# Minibinder variants against a Sphingomonas DUF3617 domain-containing protein

The binder covers a sheet face of the DUF3617 domain-containing protein from Sphingomonas, where valine, leucine and threonine side chains lie among several arginines. The adjoining loops add two tryptophans and more charged residues. All structures and binding effects here are computed rather than measured, and may be mistaken.

Target sequence: MKSWMMAAAIVMLPSAALGQWEPTSEVLVLQARGEGPWVVRCQLQDRKGETVTREIVGRGRGWQRLTMLDARGGSCSYQAAPDKPLEITKRGGLYGCPLATKTRKGCEQTIPAGGSGQFEVTRRDLAQ

Starting minibinder, 94 residues: QDDDELGDYFIFGVKLEDEDDEDLEKIKKYLESVAKKVNEKFKSDDDNNYEQSTDGDRTIFFLAIYNATYDDAKKIAEDIADKLPSFKISLGIL

In silico complex, binder last:
Amino acid sequence: MKSWMMAAAIVMLPSAALGQWEPTSEVLVLQARGEGPWVVRCQLQDRKGETVTREIVGRGRGWQRLTMLDARGGSCSYQAAPDKPLEITKRGGLYGCPLATKTRKGCEQTIPAGGSGQFEVTRRDLAQ
Amino acid sequence: QDDDELGDYFIFGVKLEDEDDEDLEKIKKYLESVAKKVNEKFKSDDDNNYEQSTDGDRTIFFLAIYNATYDDAKKIAEDIADKLPSFKISLGIL
Repeated sequence: MKSWMMAAAIVMLPSAALGQWEPTSEVLVLQARGEGPWVVRCQLQDRKGETVTREIVGRGRGWQRLTMLDARGGSCSYQAAPDKPLEITKRGGLYGCPLATKTRKGCEQTIPAGGSGQFEVTRRDLAQ
Repeated sequence: QDDDELGDYFIFGVKLEDEDDEDLEKIKKYLESVAKKVNEKFKSDDDNNYEQSTDGDRTIFFLAIYNATYDDAKKIAEDIADKLPSFKISLGIL
């Protein structure tokens, strides 16, 4: 009478153990890359519900990242450089893909040079 | 085989709240060194593959790993976890 319960107990064991290499779904990761003076600015609610303004700006050719643990959602705006495109990606399994392209590989969008726009960051378990 | 396929990963760390104060500058220098070695090993030119910051009163870090197998990324995460027992370490797909 106990083999199923023993299996259930094994499944419940050590969620806190080191080496659990699962995708973390509680972190919002936005990253952007492009040449020139681009900007992505977000107003996000933190885990306490307080609004925090976060911004990433063009600096060289590498990725710039905005990460927030337990973000509750919010909105972002972007402005590509006048003469260069801007790549934007979103990761974090709790969050919907607000970008135009959603593929098996992820959530991403390339903004044409000079382009601007907005997107919403929505946490699926908090959606109205 | 997903384990043999090259992909992009990130390692995310959150400092455990009830841990003693640590020399955060020493931890930052260690992780910056890891980030540089990761870029060299996997031939990445993203010089912004590492970031340490705070989320409220919690120290967090992010480390991107490009052009790696899952086993490579997992090994790096395990090595970091061994060195930084005061952090909860997670591995994600970038």

Each variant is made from the best design so far, called the template, and is compared with it. Mutations are always in the binder.

## The rim around target Trp21 and Arg91

Ser53Gln + Lys74Glu changes a residue in strand 2 and another in helix 2, neither in steady contact with the target. The predicted effect on affinity is beneficial, and both enter the template. Gln53 hydrogen-bonds to target Arg54 and the backbone of target Thr67, while binder Glu74 and Ile89 rest against target Trp21. The longer reach of glutamine and the added packing could each contribute.

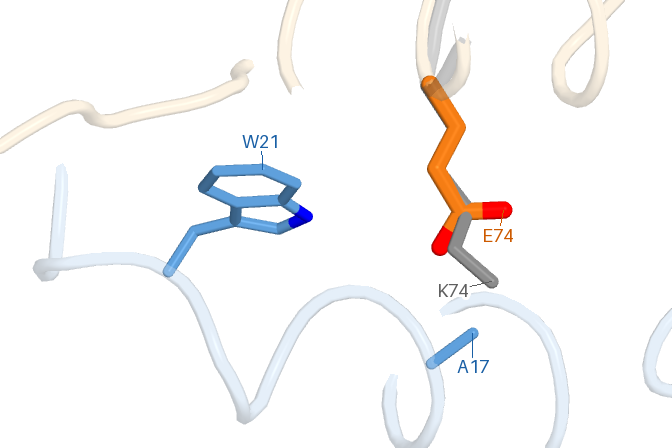
Lys74Glu near target Ala17 and Trp21, with the old binder laid onto the new pose, the old side chain gray, the new one orange and target residues blue. Dashes in these pictures mark polar contacts in a single prediction; the discussion ignores those that don't recur across predictions.

Ile93Lys + Leu94Val alters the C-terminus, where both old residues brush target Arg91 and Leu94 also grazes target Val29 and Gln31. Grafting the pair onto the template is predicted to loosen its grip greatly. The variant cannot be placed reliably on the target. Lysine may be repelled by the arginine, or valine may be too short.

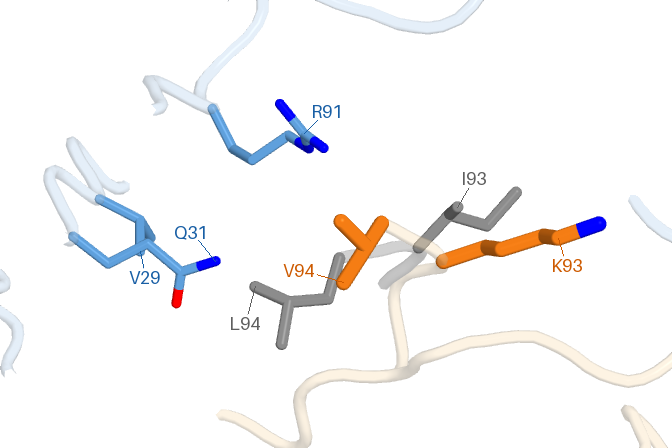
Ile93Lys + Leu94Val laid onto the template's pose, with target Val29, Gln31 and Arg91.

The Ile93Glu variant changes only the strand 4 isoleucine that brushes target Arg91. Its modelled binding is judged better, and it becomes the template. Glu93 itself makes little contact, but binder Asp55 gains a salt bridge and a backbone hydrogen bond to target Arg47, and binder Ile60 meets target Leu69 as binder Val14 leaves it. An extra negative charge plausibly suits this arginine-rich surface.

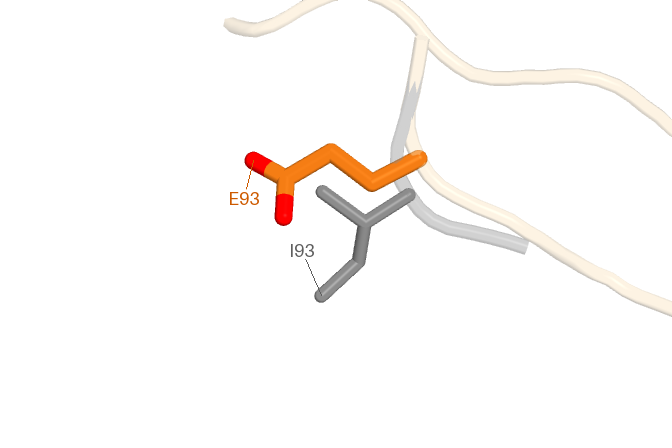
Ile93Glu, with no target residue near enough to draw.

Asn48Gln + Leu91Tyr replaces a loop asparagine that hydrogen-bonds to target Gln64 and Arg65, and a strand 4 leucine lying against target Trp21. Due to these mutations, the predicted interaction is severely undermined. Gln48 keeps the hydrogen bonds, whereas Tyr91 leaves the tryptophan and only skims target Thr24. This points to the bulkier tyrosine, although it is not tested alone.

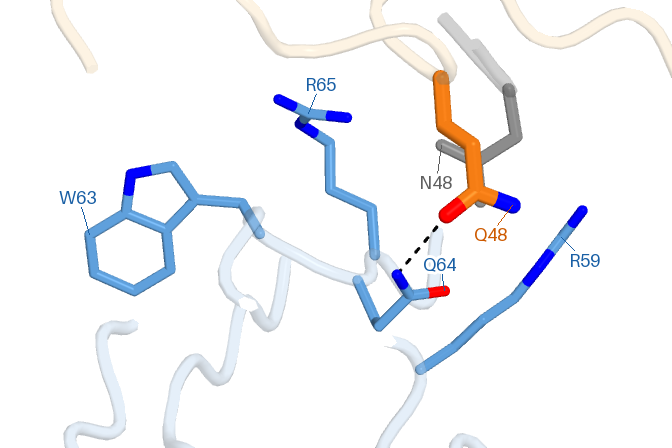
Asn48Gln with target Arg59, Trp63, Gln64 and Arg65.

In Asn49Met + Asp55Leu, the old loop asparagine lightly touches target Arg65, and the strand 2 aspartate holds target Arg47 through packing, a salt bridge and a backbone hydrogen bond. The expected effect on affinity is strongly detrimental. The binder shifts, and Leu55 merely grazes target Leu69. Loss of the charge pair is the likeliest cause, though methionine may contribute.

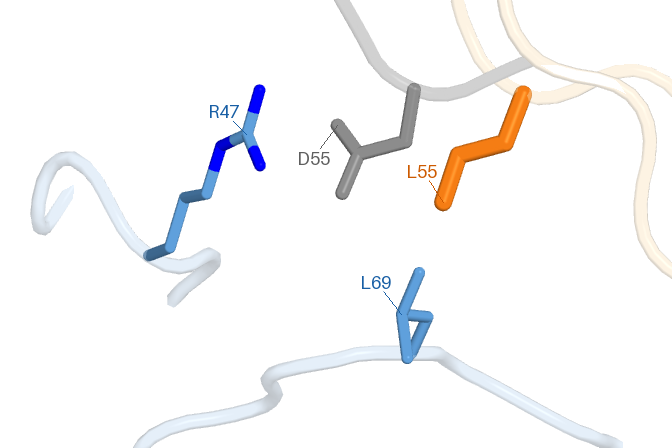
Asp55Leu with target Arg47 and Leu69.

Leu94Met replaces the terminal leucine, which in this template packs against target Gln31 and makes a backbone hydrogen bond to target Arg91. Grafting it onto the template sharply loosens the modelled grip. No dependable pose emerges, so contacts cannot explain the loss. Leucine's branched shape may fit here better than a flexible methionine.

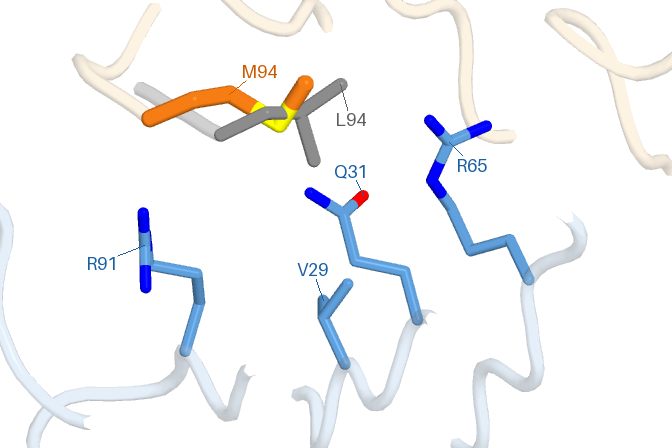
Leu94Met with target Val29, Gln31, Arg65 and Arg91.

The Ile89Arg variant puts a charge at a loop position that rests on target Trp21. Its predicted binding is judged far worse than the template's. Arg89 hardly reaches the ring, the pose moves, and binder Asp55 loses its backbone hydrogen bond to target Arg47. Arginine can stack on tryptophan, but this spot seems to prefer a compact hydrophobic group.

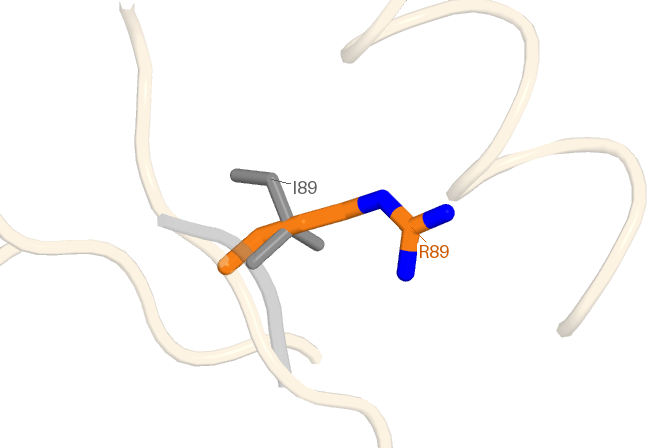
Ile89Arg, with the old binder laid onto the new pose and no target residue near enough to draw.

## The charged patches and their neighbours

Arg58Asp + Leu94Val removes a strand 3 arginine that lies against target Arg47 and Leu69 and pairs with target Asp70, and shortens the leucine at target Gln31 and Arg91. Due to the pair, the computed interaction is badly undermined. There is no reliable pose to inspect. Asp58 could repel target Asp70, and Val94 is also suspect, having appeared in an earlier poor variant.

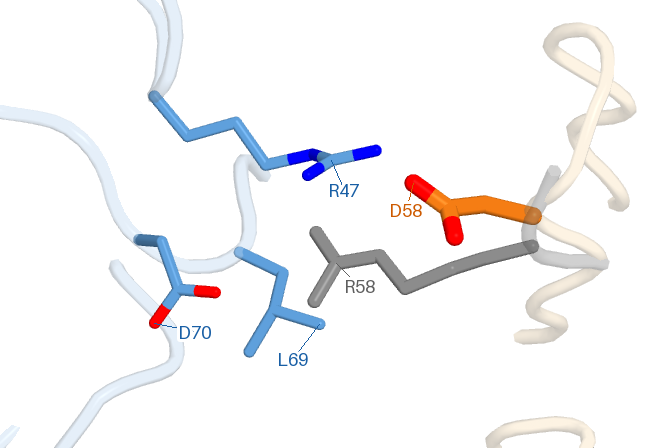
Arg58Asp laid onto the template's pose, with target Arg47, Leu69 and Asp70.

Gln53Glu turns an amide into an acid where the template makes only light contact with target Thr67. The predicted effect on affinity is strongly detrimental. Glu53 forms a salt bridge with target Arg54, while binder Ala64 loses its packing against target Arg65. These contacts hardly explain so large a loss, but burying an acid between binder Glu51 and Asp55 may cost more than the bridge returns.

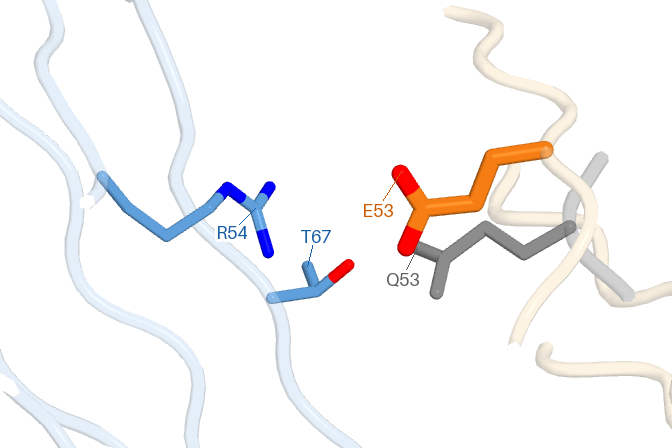
Gln53Glu with target Arg54 and Thr67.

Arg58Glu + Tyr66Phe reverses the charge facing target Arg47 and Asp70. It also removes the hydroxyl from a strand 3 tyrosine that hydrogen-bonds to target Gln31 and Arg65 and leans on target Trp63. Adding both to the template is expected to weaken its grip greatly. Glu58 pairs with target Arg47 but gives up target Leu69 and Asp70, and Phe66 packs against target Trp63 and Arg65 without hydrogen bonds. The new salt bridge apparently cannot offset these losses.

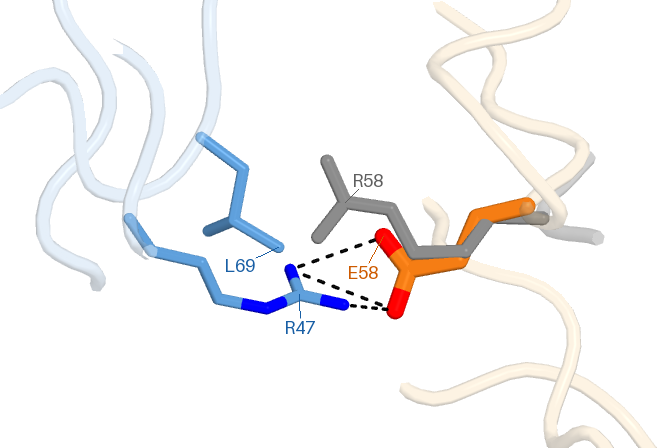
Arg58Glu with target Arg47 and Leu69, the old binder laid onto the new pose.

The Leu91Tyr + Glu93Ile variant enlarges the leucine on target Trp21 and restores isoleucine where glutamate brushes target Arg91. Its computed binding is judged far worse. Tyr91 does lie against the tryptophan this time, but binder Asp55 loses the bonds to target Arg47 that arrived with Glu93. Undoing that favorable mutation probably explains part of the loss, and tyrosine may add to it.

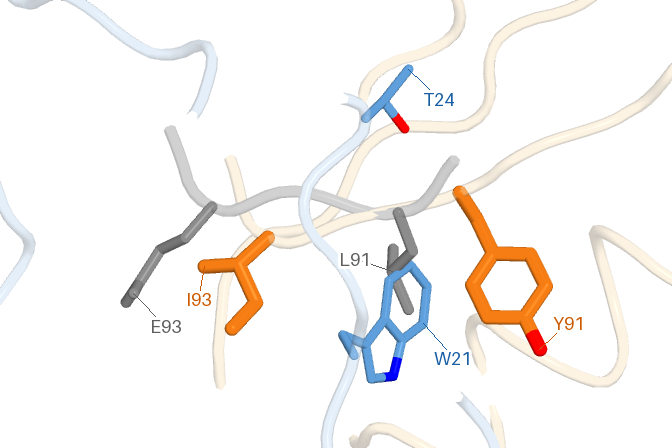
Leu91Tyr + Glu93Ile with target Trp21 and Thr24.

## The sheet face and the scaffold behind it

Phe10Thr removes a strand 1 ring that sits against target Thr24. Due to this mutation, the modelled interaction is greatly undermined. Thr10 makes no lasting contact, and binder Phe12 now touches target Thr24 instead. Threonine suits a strand but is probably too small to fill the space between the sheets.

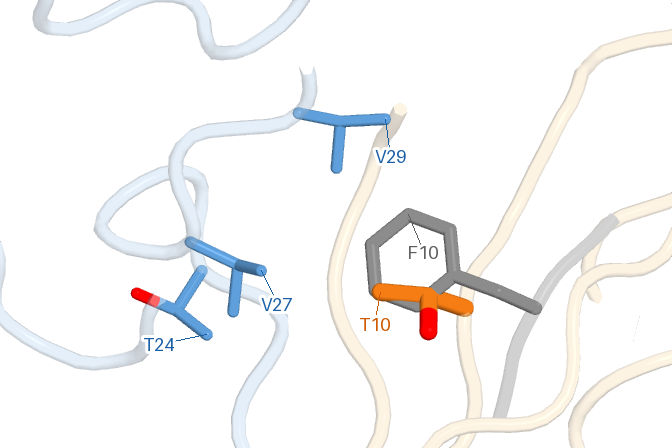
Phe10Thr with target Thr24, Val27 and Val29.

Phe12Lys replaces the neighbouring ring, which covers target Val27 and Leu69. The expected effect on affinity is heavily detrimental. Lys12 keeps target Leu69 and finds a salt bridge with target Glu26, but leaves target Val27, while binder Phe62 comes away from target Val29 and Arg65. A charge pair seems a poor trade for this hydrophobic packing.

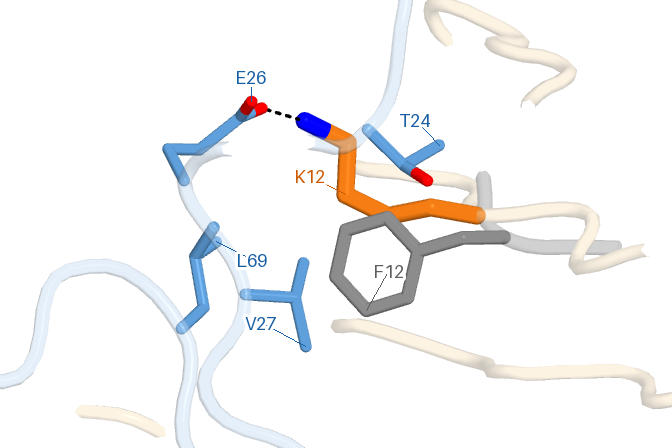
Phe12Lys with target Thr24, Glu26, Val27 and Leu69.

Arg58Leu removes the arginine that pairs with target Asp70, covers target Leu69 and lies against the like-charged target Arg47. Grafting it onto the template loosens the predicted grip. Leu58 touches only target Arg47, and binder Ile60 also slips off target Leu69. The arginine's salt bridge and reach appear to outweigh any repulsion.

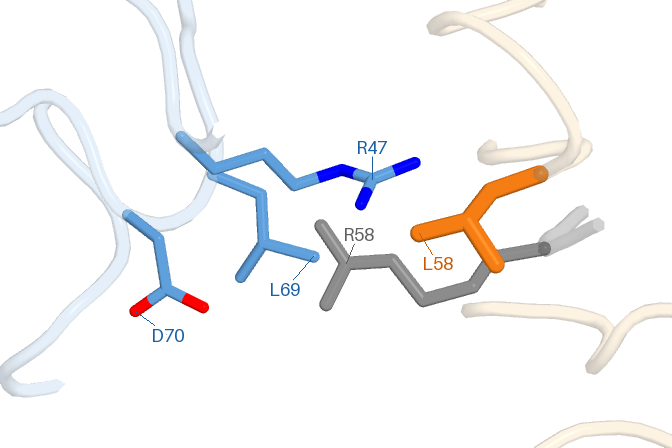
Arg58Leu with target Arg47, Leu69 and Asp70.

The Leu16Tyr + Lys29Ser variant changes positions in strand 1 and helix 1 that have no steady contact with the target. Its predicted binding is judged better, and both mutations join the template. Neither new residue engages the target, though binder Arg58 gains a hydrogen bond to the backbone of target Leu69. The benefit may come indirectly, through the fold or a lower positive charge, and cannot be assigned to either mutation.

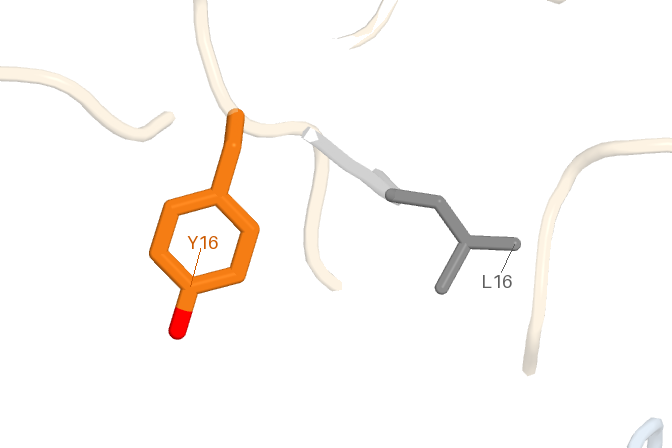
Leu16Tyr, with the old binder laid onto the new pose and no target residue near enough to draw.

Ala64Arg + Tyr66Ile alters strand 3, where alanine fits against target Arg65 and tyrosine contacts target Gln31, Trp63 and Arg65. Due to these changes, the interaction is predicted to be severely undermined. No trustworthy pose is found. Arg64 would probably crowd and repel the target arginine, and isoleucine cannot supply tyrosine's side-chain hydrogen bonds.

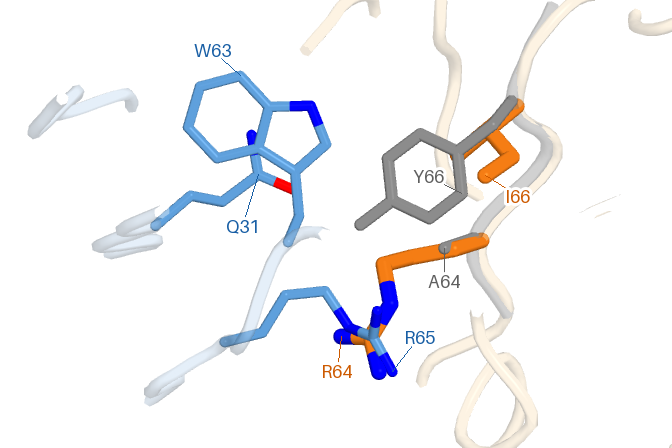
Ala64Arg + Tyr66Ile laid onto the template's pose, with target Gln31, Trp63 and Arg65.

Gln53Leu + Phe62Glu replaces a glutamine now hydrogen-bonded to target Thr67 and a strand 3 ring seated on target Val29, Arg65 and Thr67. The computed effect on affinity is strongly detrimental. The binder's placement becomes uncertain. Leucine lacks the bonding amide and glutamate brings charge into a packed site, so either could be responsible.

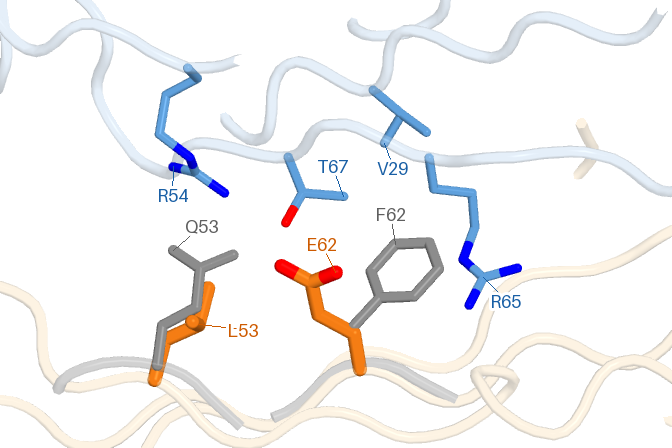
Gln53Leu + Phe62Glu laid onto the template's pose, with target Val29, Arg54, Arg65 and Thr67.

Phe10Ile + Asp57Leu exchanges the ring now covering target Thr24 and Val27, and a loop aspartate paired with target Arg47. Grafting both onto the template is expected to loosen its grip. The pose shifts, leaving Ile10 in faint contact with target Val29 and Thr67, and Leu57 just reaching target Arg47. Reduced packing and the missing salt bridge may both matter.

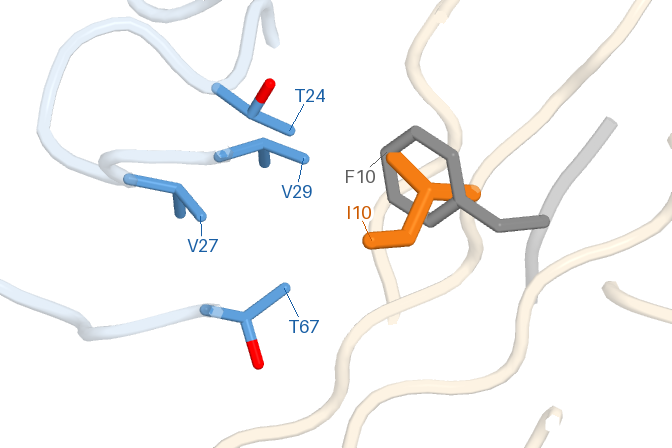
Phe10Ile with target Thr24, Val27, Val29 and Thr67.

## The whole interface

The best design overall carries Leu16Tyr + Lys29Ser + Ser53Gln + Lys74Glu + Ile93Glu. It is predicted to bind far better than the start, and its interface is modelled with confidence.

Final sequence: QDDDELGDYFIFGVKYEDEDDEDLEKIKSYLESVAKKVNEKFKSDDDNNYEQQTDGDRTIFFLAIYNATYDDAEKIAEDIADKLPSFKISLGEL

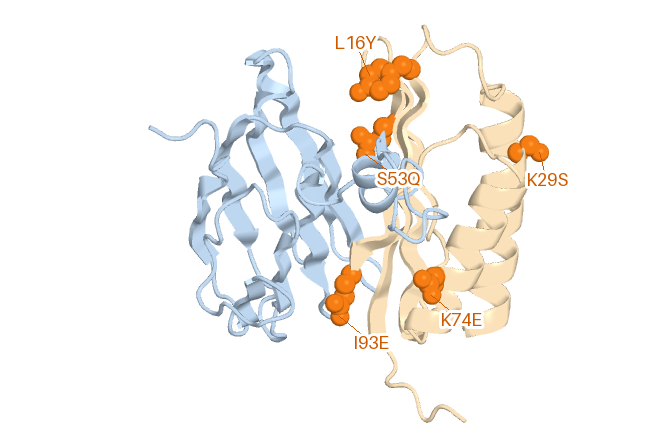
The whole final complex, with the target pale blue, the binder pale orange and side chains that differ from the start as orange spheres.

The predictions favor a hydrophobic centre, with binder Phe10, Phe12 and Phe62 covering target Val27, Val29, Thr67 and Leu69. At the rim, they favor aliphatic residues: binder Ile89 against target Trp21, binder Leu94 against target Gln31, and probably leucine at binder position 91.

Around that centre, they favor well-placed polar partners. Binder Asp55 and Asp57 pair with target Arg47, binder Arg58 pairs with target Asp70, and the neutral binder Gln53 bonds to target Thr67. Target Arg65 is met by binder Asp46, the small Ala64 and the hydrogen-bonding Tyr66. Glutamate is preferred to isoleucine at binder position 93 despite little direct contact. The evidence for binder positions 55, 57, 62, 64, 66 and 91 comes from paired mutations and is less certain, and position 46 is not varied.

The predictions argue against shrinking the ring at binder position 10, putting charge in place of hydrophobic packing, or replacing binder Arg58 or Leu94. They also warn against trading existing contacts for a new salt bridge: binder Glu53, Glu58 and Lys12 each form one, in variants predicted to bind far worse.